Nanobody substitutions against a Bacillales anti-sigma regulatory factor

The target was an anti-sigma regulatory factor, a serine/threonine protein kinase from Bacillales.

Target sequence: MNNYEEELKLLVKKADDISRAMDMTDEIANKMGFIHYDRLFLRLVTEEACMNAYEYCQKTNQQGFWICWDHNHKDCLSIFIKHRGKKFAITPMNGTNRGLRGRGLHLIVNLMDYVQVQGCGEYVELVMTKCITQNLKEGIGY

Starting nanobody, numbered sequentially along the chain: QVQLVESGGGLVQVGGSLRLSCVVSGSIDNLPIMGWYRQAPGKRREMVADIIFLDRTNYAGSVKGRFTISRDNAKKTSYLQMNNVKPEDTGVYYCRLKTGDAYWGQGTQVTVSS

Predicted complex (target, then binder):
């Protein structure tokens, strides 16, 4: 019997599931104590990452993709998006980037503390981590 | 196919030290979140320590200051250095890798004798 939280994950098959994923991210971030701005950024990042994966899965005729959350680390939330495919770069693009992938990925890199794409067998995973800002005191804003 | 193999468990005297190792094999590029969990007889499995990106670490209160988690990404290996062990540290220790899925080792027994 496990004394840790079970894996929290969602299979995203249709656009409405993206809204559910955003709500789940926000609920988890709220329970962890993320401040309001970070929760908004986490919702936005979840939407952008899910839209990117959704479009890829449609183009490659995949049924859907998985989004998973790890919040066992006290101060940091990690979000994984997993589907079949090849690794792709998340390097910052220059100002002439016209692709939806480039713009959405730039947002994620700017808002998250850690972003990486990795391969695992036939799967590719986007891994994104945001940590709680440690300078806030109880009852004090910025 | 990803596999985790723990080693280094055994009998250790109260106040002693032991180092656990976990080798990850299979087709995976990185080890985003590595952790050590333990389960004492009749109790639930509990987190002991984890190490995530940029080597940020987290420890259960009961082991903080005594245990140290580390990793060597080149060797795809995680370590748990257990110092000043206590009888309540007795249990089966499991290595965990978290990606989009969770992977677990088979566990290694640690027994602290007085």
């Amino acid at each position: 019997m496990n004394n840790y939280e079970e894996e929290l994950k969602l299979l995203v098959k249709k656009a409405d599931d993206i809204s559910r994923a955003m709500d789940m991210t926000d609920e988890i971030a709220n329970k962890m104590g993320f401040i309001h701005y970070d929760r908004l950024f986490l919702r936005l990042v979840t939407e952008e990452a899910c839209m990117n994966a959704y479009e890829y899965c449609q183009k490659t005729n995949q049924q859907g993709f998985w989004i998973c959350w790890d919040h066992n680390h006290k101060d940091c939330l990690s979000i994984f998006i997993k589907h079949r495919g090849k690794k792709f770069a998340i390097t910052p693009m220059n100002g002439t980037n016209r692709g939806l992938r480039g713009r959405g990925l730039h947002l994620i890199v700017n808002l998250m503390d850690y972003v990486q794409v990795q391969g695992c067998g036939e799967y590719v995973e986007l891994v994104m981590t945001k940590c709680i800002t440690q300078n806030l005191k109880e009852g004090i804003g910025y | 196919q990803v596999q985790l193999v723990e080693s280094g468990g055994g009998l250790v005297q109260v106040g002693g030290s032991l180092r656990l190792s976990c080798v990850v094999s299979g087709s995976i590029d990185n080890l985003p979140i590595m952790g050590w969990y333990r389960q004492a007889p009749g109790k639930r499995r509990e987190m002991v320590a984890d190490i995530i990106f940029l080597d940020r670490t987290n420890y259960a209160g009961s082991v903080k200051g005594r245990f140290t988690i580390s990793r060597d990404n080149a060797k795809k290996t995680s370590y748990l250095q257990m110092n000043n062990v206590k009888p309540e540290d007795t249990g089966v220790y499991y290595c965990r890798l978290k990606t989009g899925d969770a992977y677990w080792g088979q566990g290694t027994q640690v027994t602290v004798s007085s």

Every structure and binding outcome here was predicted by computer, and none was measured.

1. The first variant carried N58S in CDR2 and was a better predicted binder than the starting nanobody. N58 had rested against the target's H73. Serine kept that contact, reached the neighbouring K74 and hydrogen-bonded to its backbone, while the binder's K98 gained a salt bridge to target E7. The short hydroxyl side chain probably fitted this target loop more closely, and the variant became the current lead.

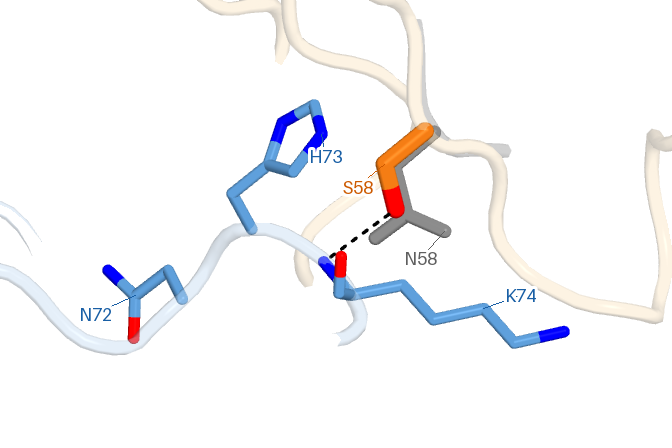
N58S, with the old side chain in gray, the new one in orange and target residues N72, H73 and K74 in blue. Dashes in these pictures mark polar contacts in a single prediction; the text counts only contacts that most of the models share.

2. I28P+R56E gave a poorer predicted binder than the current lead. In CDR1, proline kept isoleucine's contact with target C120 and added Q118, but the adjacent binder residue S27 lost its backbone hydrogen bond to target G121. In CDR2, glutamate gave up arginine's contact with target C131 and only grazed H73. Either loss could have mattered, and both substitutions were dropped.

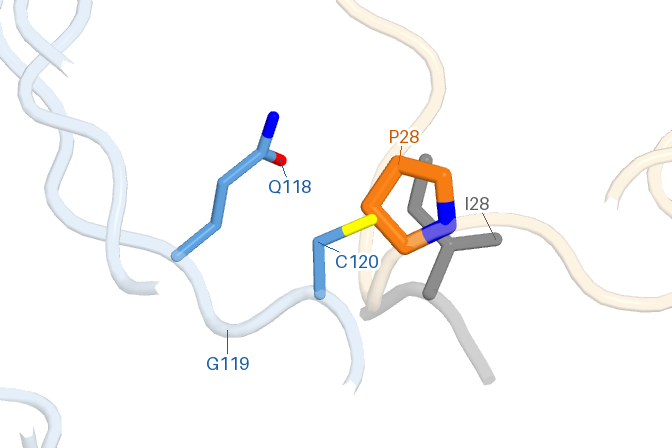
I28P beside target residues Q118, G119 and C120.

3. With G100S in CDR3, the nanobody was a poorer predicted binder. Serine preserved glycine's backbone hydrogen bond to target E125, added one from its side chain and touched target K82. However, the binder's T99 lost its own hydrogen bond to E125. The hydroxyl may simply have displaced its neighbour, though the contacts did not fully explain the decline.

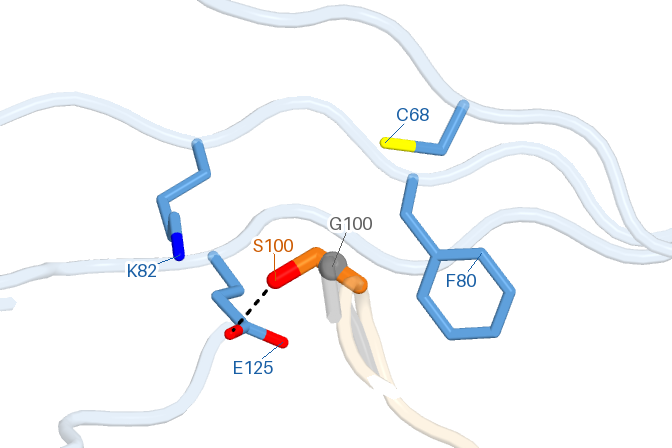
G100S among target residues C68, F80, K82 and E125.

4. The variant D29L+R96Y was a far poorer predicted binder. In the current lead, D29 formed a salt bridge with target K87 and hydrogen-bonded to G119, while R96 paired with target D70. The variant could not be placed reliably on the target, so its contacts were unknown. Removing both charges was a plausible cause, but their separate effects could not be told apart.

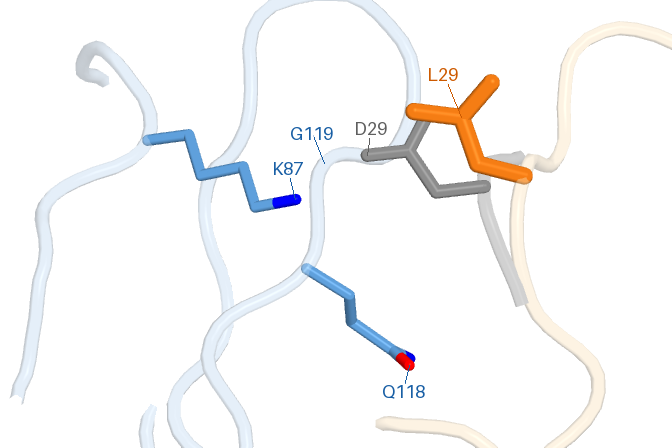
D29L with target residues K87, Q118 and G119.

5. Combining P32M+S58W produced a far poorer predicted binder. Proline had lain against F80, Q118 and V127 on the target's strands, and methionine traded F80 for Q116. Tryptophan stayed beside target H73 and K74 but lacked serine's hydrogen bond to the K74 backbone. The salt bridge from binder K98 to target E7 also disappeared, suggesting that the added bulk disturbed the wider fit.

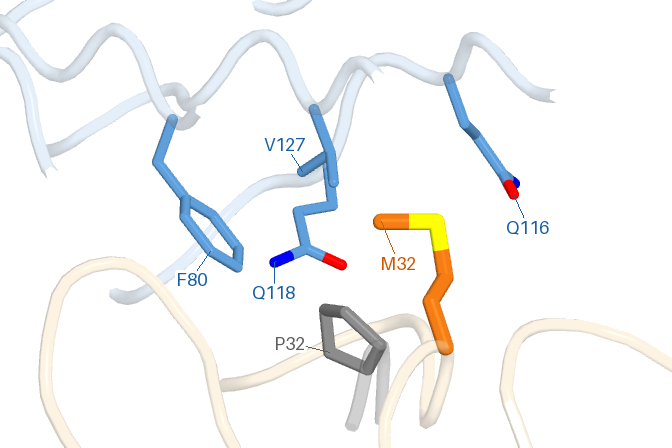
P32M facing target residues F80, Q116, Q118 and V127.

6. R56V alone made the nanobody a poorer predicted binder. Arginine had reached target C131, whereas valine only brushed H73 and C76. With no other contact changing, the likely explanation was reach: a short, branched side chain could not span the distance that arginine's long one covered.

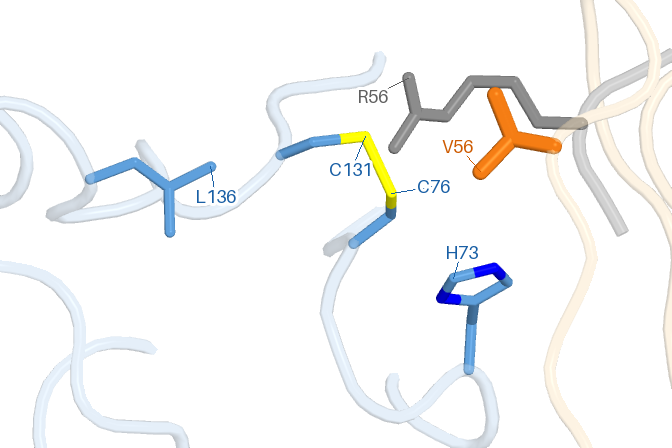
R56V near target residues H73, C76, C131 and L136.

7. Next came G100D, a far poorer predicted binder than the current lead. Glycine's backbone had hydrogen-bonded to target E125, but no dependable arrangement of the complex emerged with aspartate. A carboxylate here would presumably sit close to that of E125, making charge repulsion a reasonable inference.

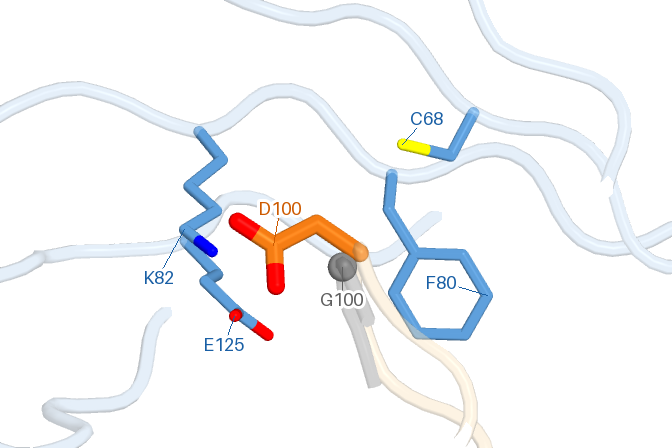
G100D laid onto the earlier design's pose, with target residues C68, F80, K82 and E125.

8. A variant with P32L+R56H was a poorer predicted binder. Leucine touched target Q116 and Q118 but abandoned proline's contacts with F80 and V127. Histidine lost target C131 and made only glancing contact with H73 and C76. Both changes echoed earlier losses at these positions, although this pairing could not apportion the cost.

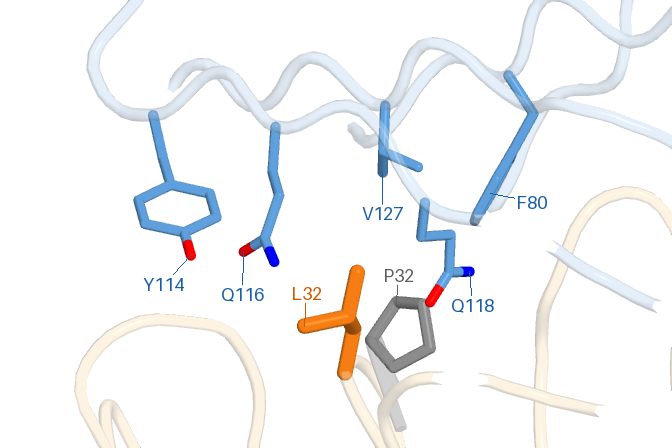
P32L alongside target residues F80, Y114, Q116, Q118 and V127.

9. G100A+A102E, both in CDR3, yielded a better predicted binder. A100 kept the backbone hydrogen bond to target E125 and settled against K82 and E125. Position 102 exchanged alanine's contact with target E7 for a glutamate hydrogen bond to Y4, and the binder's framework residues R44 and R45 gained hydrogen bonds to the Y4 backbone. CDR1 lost contacts with target Q118, C120 and G121, but the closer fit at the target's N-terminus may have outweighed that. Neither substitution was tested alone, and both joined N58S in the current lead.

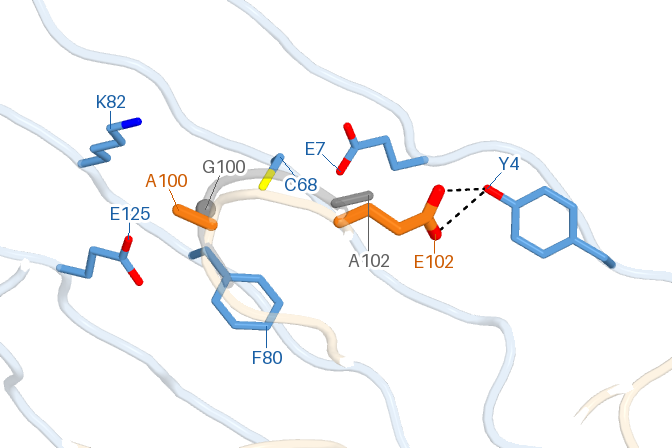
G100A+A102E with target residues Y4, E7, C68, F80, K82 and E125.

10. A100R turned the current lead into a far poorer predicted binder. Arginine retained alanine's contacts and extended to target W66 and F80, but brought its positive charge close to target K9. The binder's F53 also lost target V127. Repulsion and crowding probably cost more than the extra contact returned.

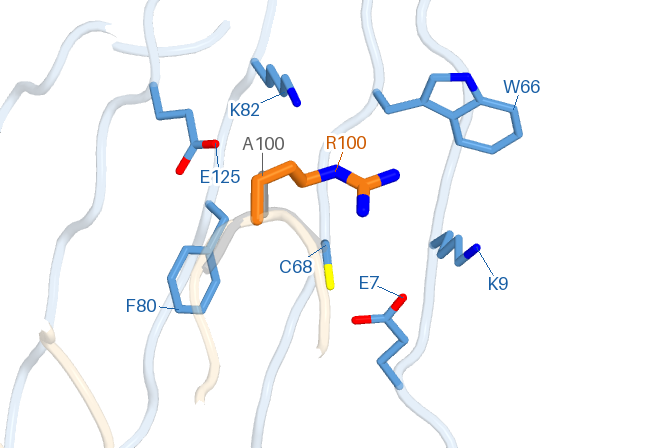
A100R among target residues E7, K9, W66, C68, F80, K82 and E125.

11. The substitution K98R left an equivalent predicted binder. Like lysine, arginine lay against target E7, D70 and F80 and formed a salt bridge with E7, while nearby packing shifted a little. Either long, positive side chain seemed to suit this acidic patch, and the current lead kept K98.

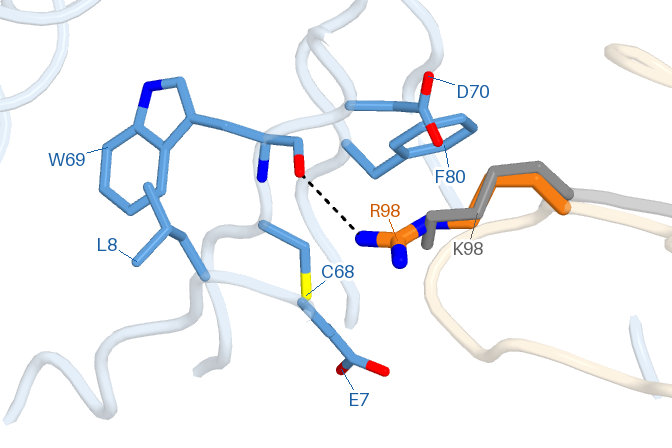
K98R beside target residues E7, L8, C68, W69, D70 and F80.

12. With F53Y+L54N in CDR2, the variant was a better predicted binder. Phenylalanine had contacted target Y114, Q116 and V127, whereas tyrosine kept Y114 and moved over to T129 and C131. Position 54 had no stable target contact before or after. Elsewhere, binder I28, I33 and E102 gained contacts with target C120, D70 and E7, respectively. The repositioned ring may have helped, as may an effect of asparagine on the loop's shape, and both substitutions entered the current lead.

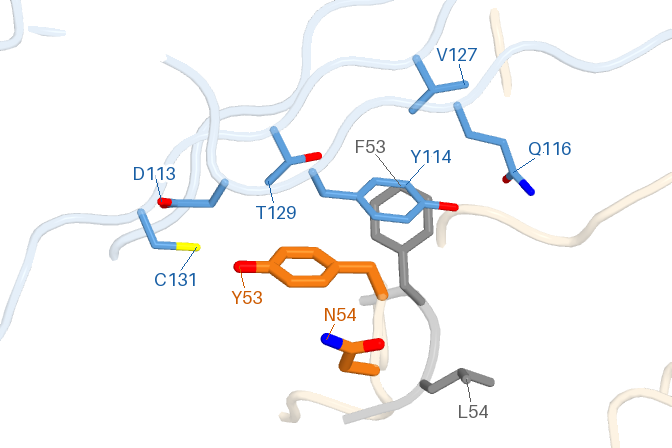
F53Y+L54N with target residues D113, Y114, Q116, V127, T129 and C131.

13. I52R+S58D resulted in a poorer predicted binder. Arginine kept isoleucine's contacts with target H73 and C76, adding a salt bridge to D70 and a hydrogen bond to S78. Aspartate replaced serine's hydrogen bond to the target's K74 backbone with a salt bridge to its side chain, and binder D50 lost its hydrogen bond to target H73. The new ion pairs perhaps failed to repay those losses and the cost of stripping water from charged groups.

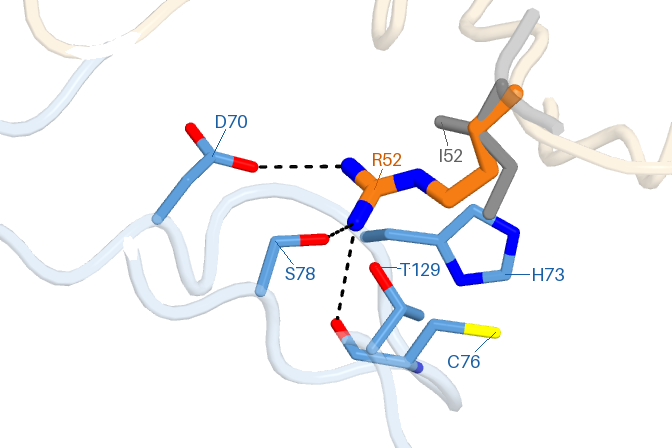
I52R near target residues D70, H73, C76, S78 and T129.

14. The pair I28V+D50V gave a comparable predicted binder and was not carried forward. V28 touched target C120 as isoleucine had. V50 met target N72, giving up aspartate's hydrogen bond to H73 but also removing a negative charge near target D70. Those effects may have cancelled, along with hydrogen bonds gained and lost elsewhere.

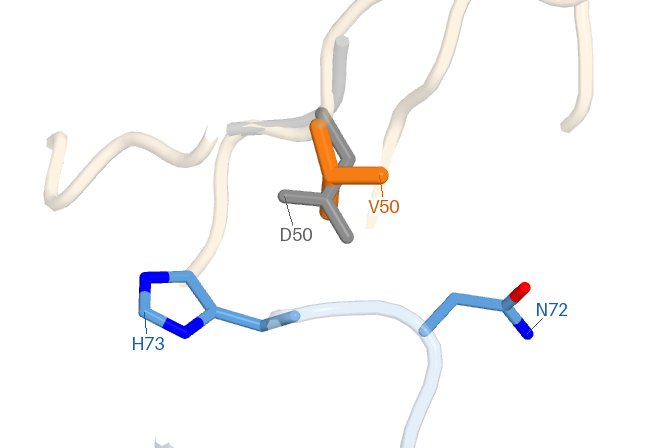
D50V beside target residues N72 and H73.

15. K98R, now tested alongside the lead's Y53 and N54, was again neither a better nor a poorer predicted binder. Arginine still lay against target D70 and F80, but its salt bridge went to D70 where lysine's had gone to E7. Swapping acidic partners apparently mattered little, and lysine stayed.

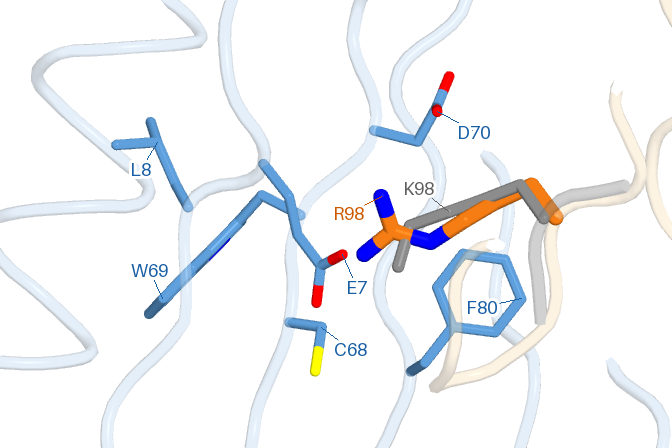
K98R with target residues E7, L8, C68, W69, D70 and F80.

16. D50K+T99H made a far poorer predicted binder. Lysine formed a salt bridge with target D70 but lost aspartate's hydrogen bond to H73. Histidine hydrogen-bonded to target Q118 and E125, which threonine had scarcely reached. Meanwhile binder I28, N30 and P32 lost their respective contacts with target C120, Q118 and F80. The larger residue at 99 may have displaced CDR1, although no variant isolated it.

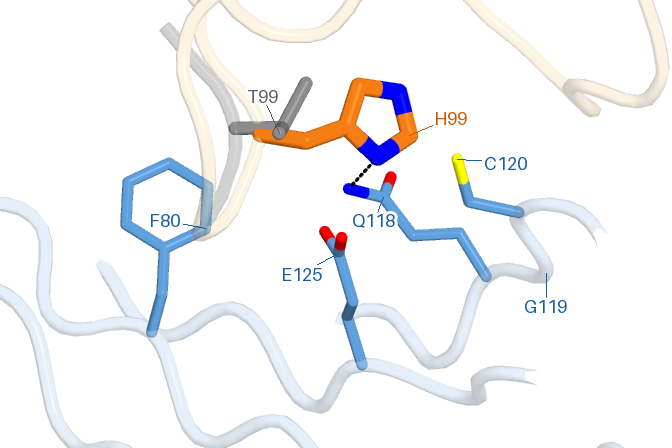
T99H among target residues F80, Q118, G119, C120 and E125.

17. On its own, D50E was a poorer predicted binder. Glutamate remained close to the like charge of target D70, touched N72, and hydrogen-bonded to the backbone of H73 in place of its side chain. The longer acid may have altered the fit against this loop without relieving the repulsion.

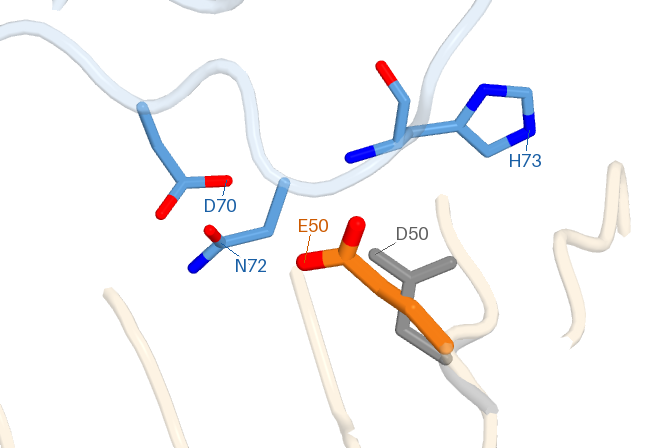
D50E near target residues D70, N72 and H73.

18. D29Q+Y53L produced a similar predicted binder, leaving the current lead unchanged. Glutamine lost aspartate's salt bridge to target K87 and its hydrogen bonds to G119, merely skimming Q118. Leucine kept tyrosine's contact with target Y114 but exchanged T129 and C131 for Q116 and V127, and binder N54 also reached Y114. The contacts did not explain why such losses cost so little.

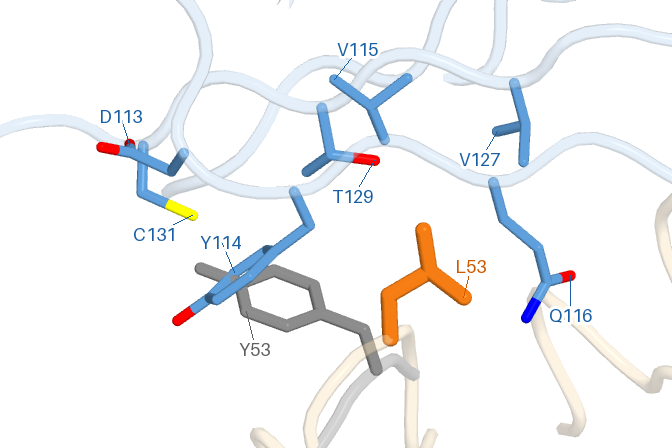
Y53L with target residues D113, Y114, V115, Q116, V127, T129 and C131.

The best design overall carried F53Y+L54N+N58S+G100A+A102E. It was a far better predicted binder than the starting nanobody, and its interface was modelled with confidence.

Final sequence: QVQLVESGGGLVQVGGSLRLSCVVSGSIDNLPIMGWYRQAPGKRREMVADIIYNDRTSYAGSVKGRFTISRDNAKKTSYLQMNNVKPEDTGVYYCRLKTADEYWGQGTQVTVSS

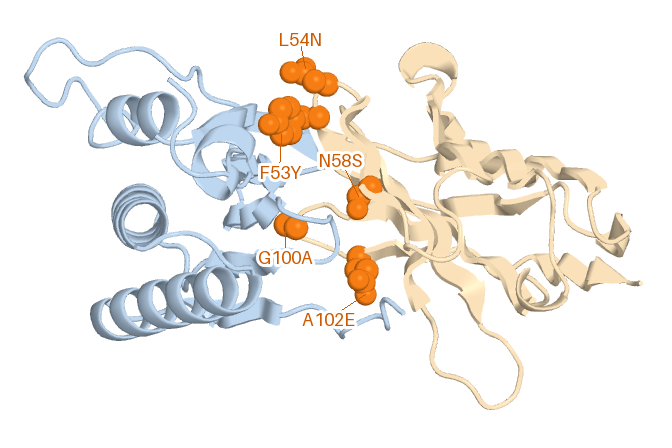
The whole final complex, with the target in pale blue, the binder in pale orange and the side chains that differ from the start as orange spheres.

Across the target's strands, the predictions favored a binder with compact nonpolar P32 and I33 against target F80, a ring or sizeable hydrophobic side chain at 53 against target Y114, and a long arginine at 56 reaching target C131. At the target's H73 and K74 loop, they favored nonpolar I52 and a small hydrogen-bonding serine at 58. In CDR3, binder R96 and either lysine or arginine at 98 complemented target D70 and E7, while binder D101 paired with target K82. Alanine at 100 was favored together with glutamate at 102, which joined the framework around target Y4.

The predictions disfavored serine or charged residues at binder position 100, shorter side chains at 56 and glutamate at 50. Paired substitutions also cautioned against bulk at 32, 58 and 99, and against removing the charges at 29 and 96 together. New salt bridges and hydrogen bonds were no guarantee of a better predicted binder, particularly when they displaced existing contacts.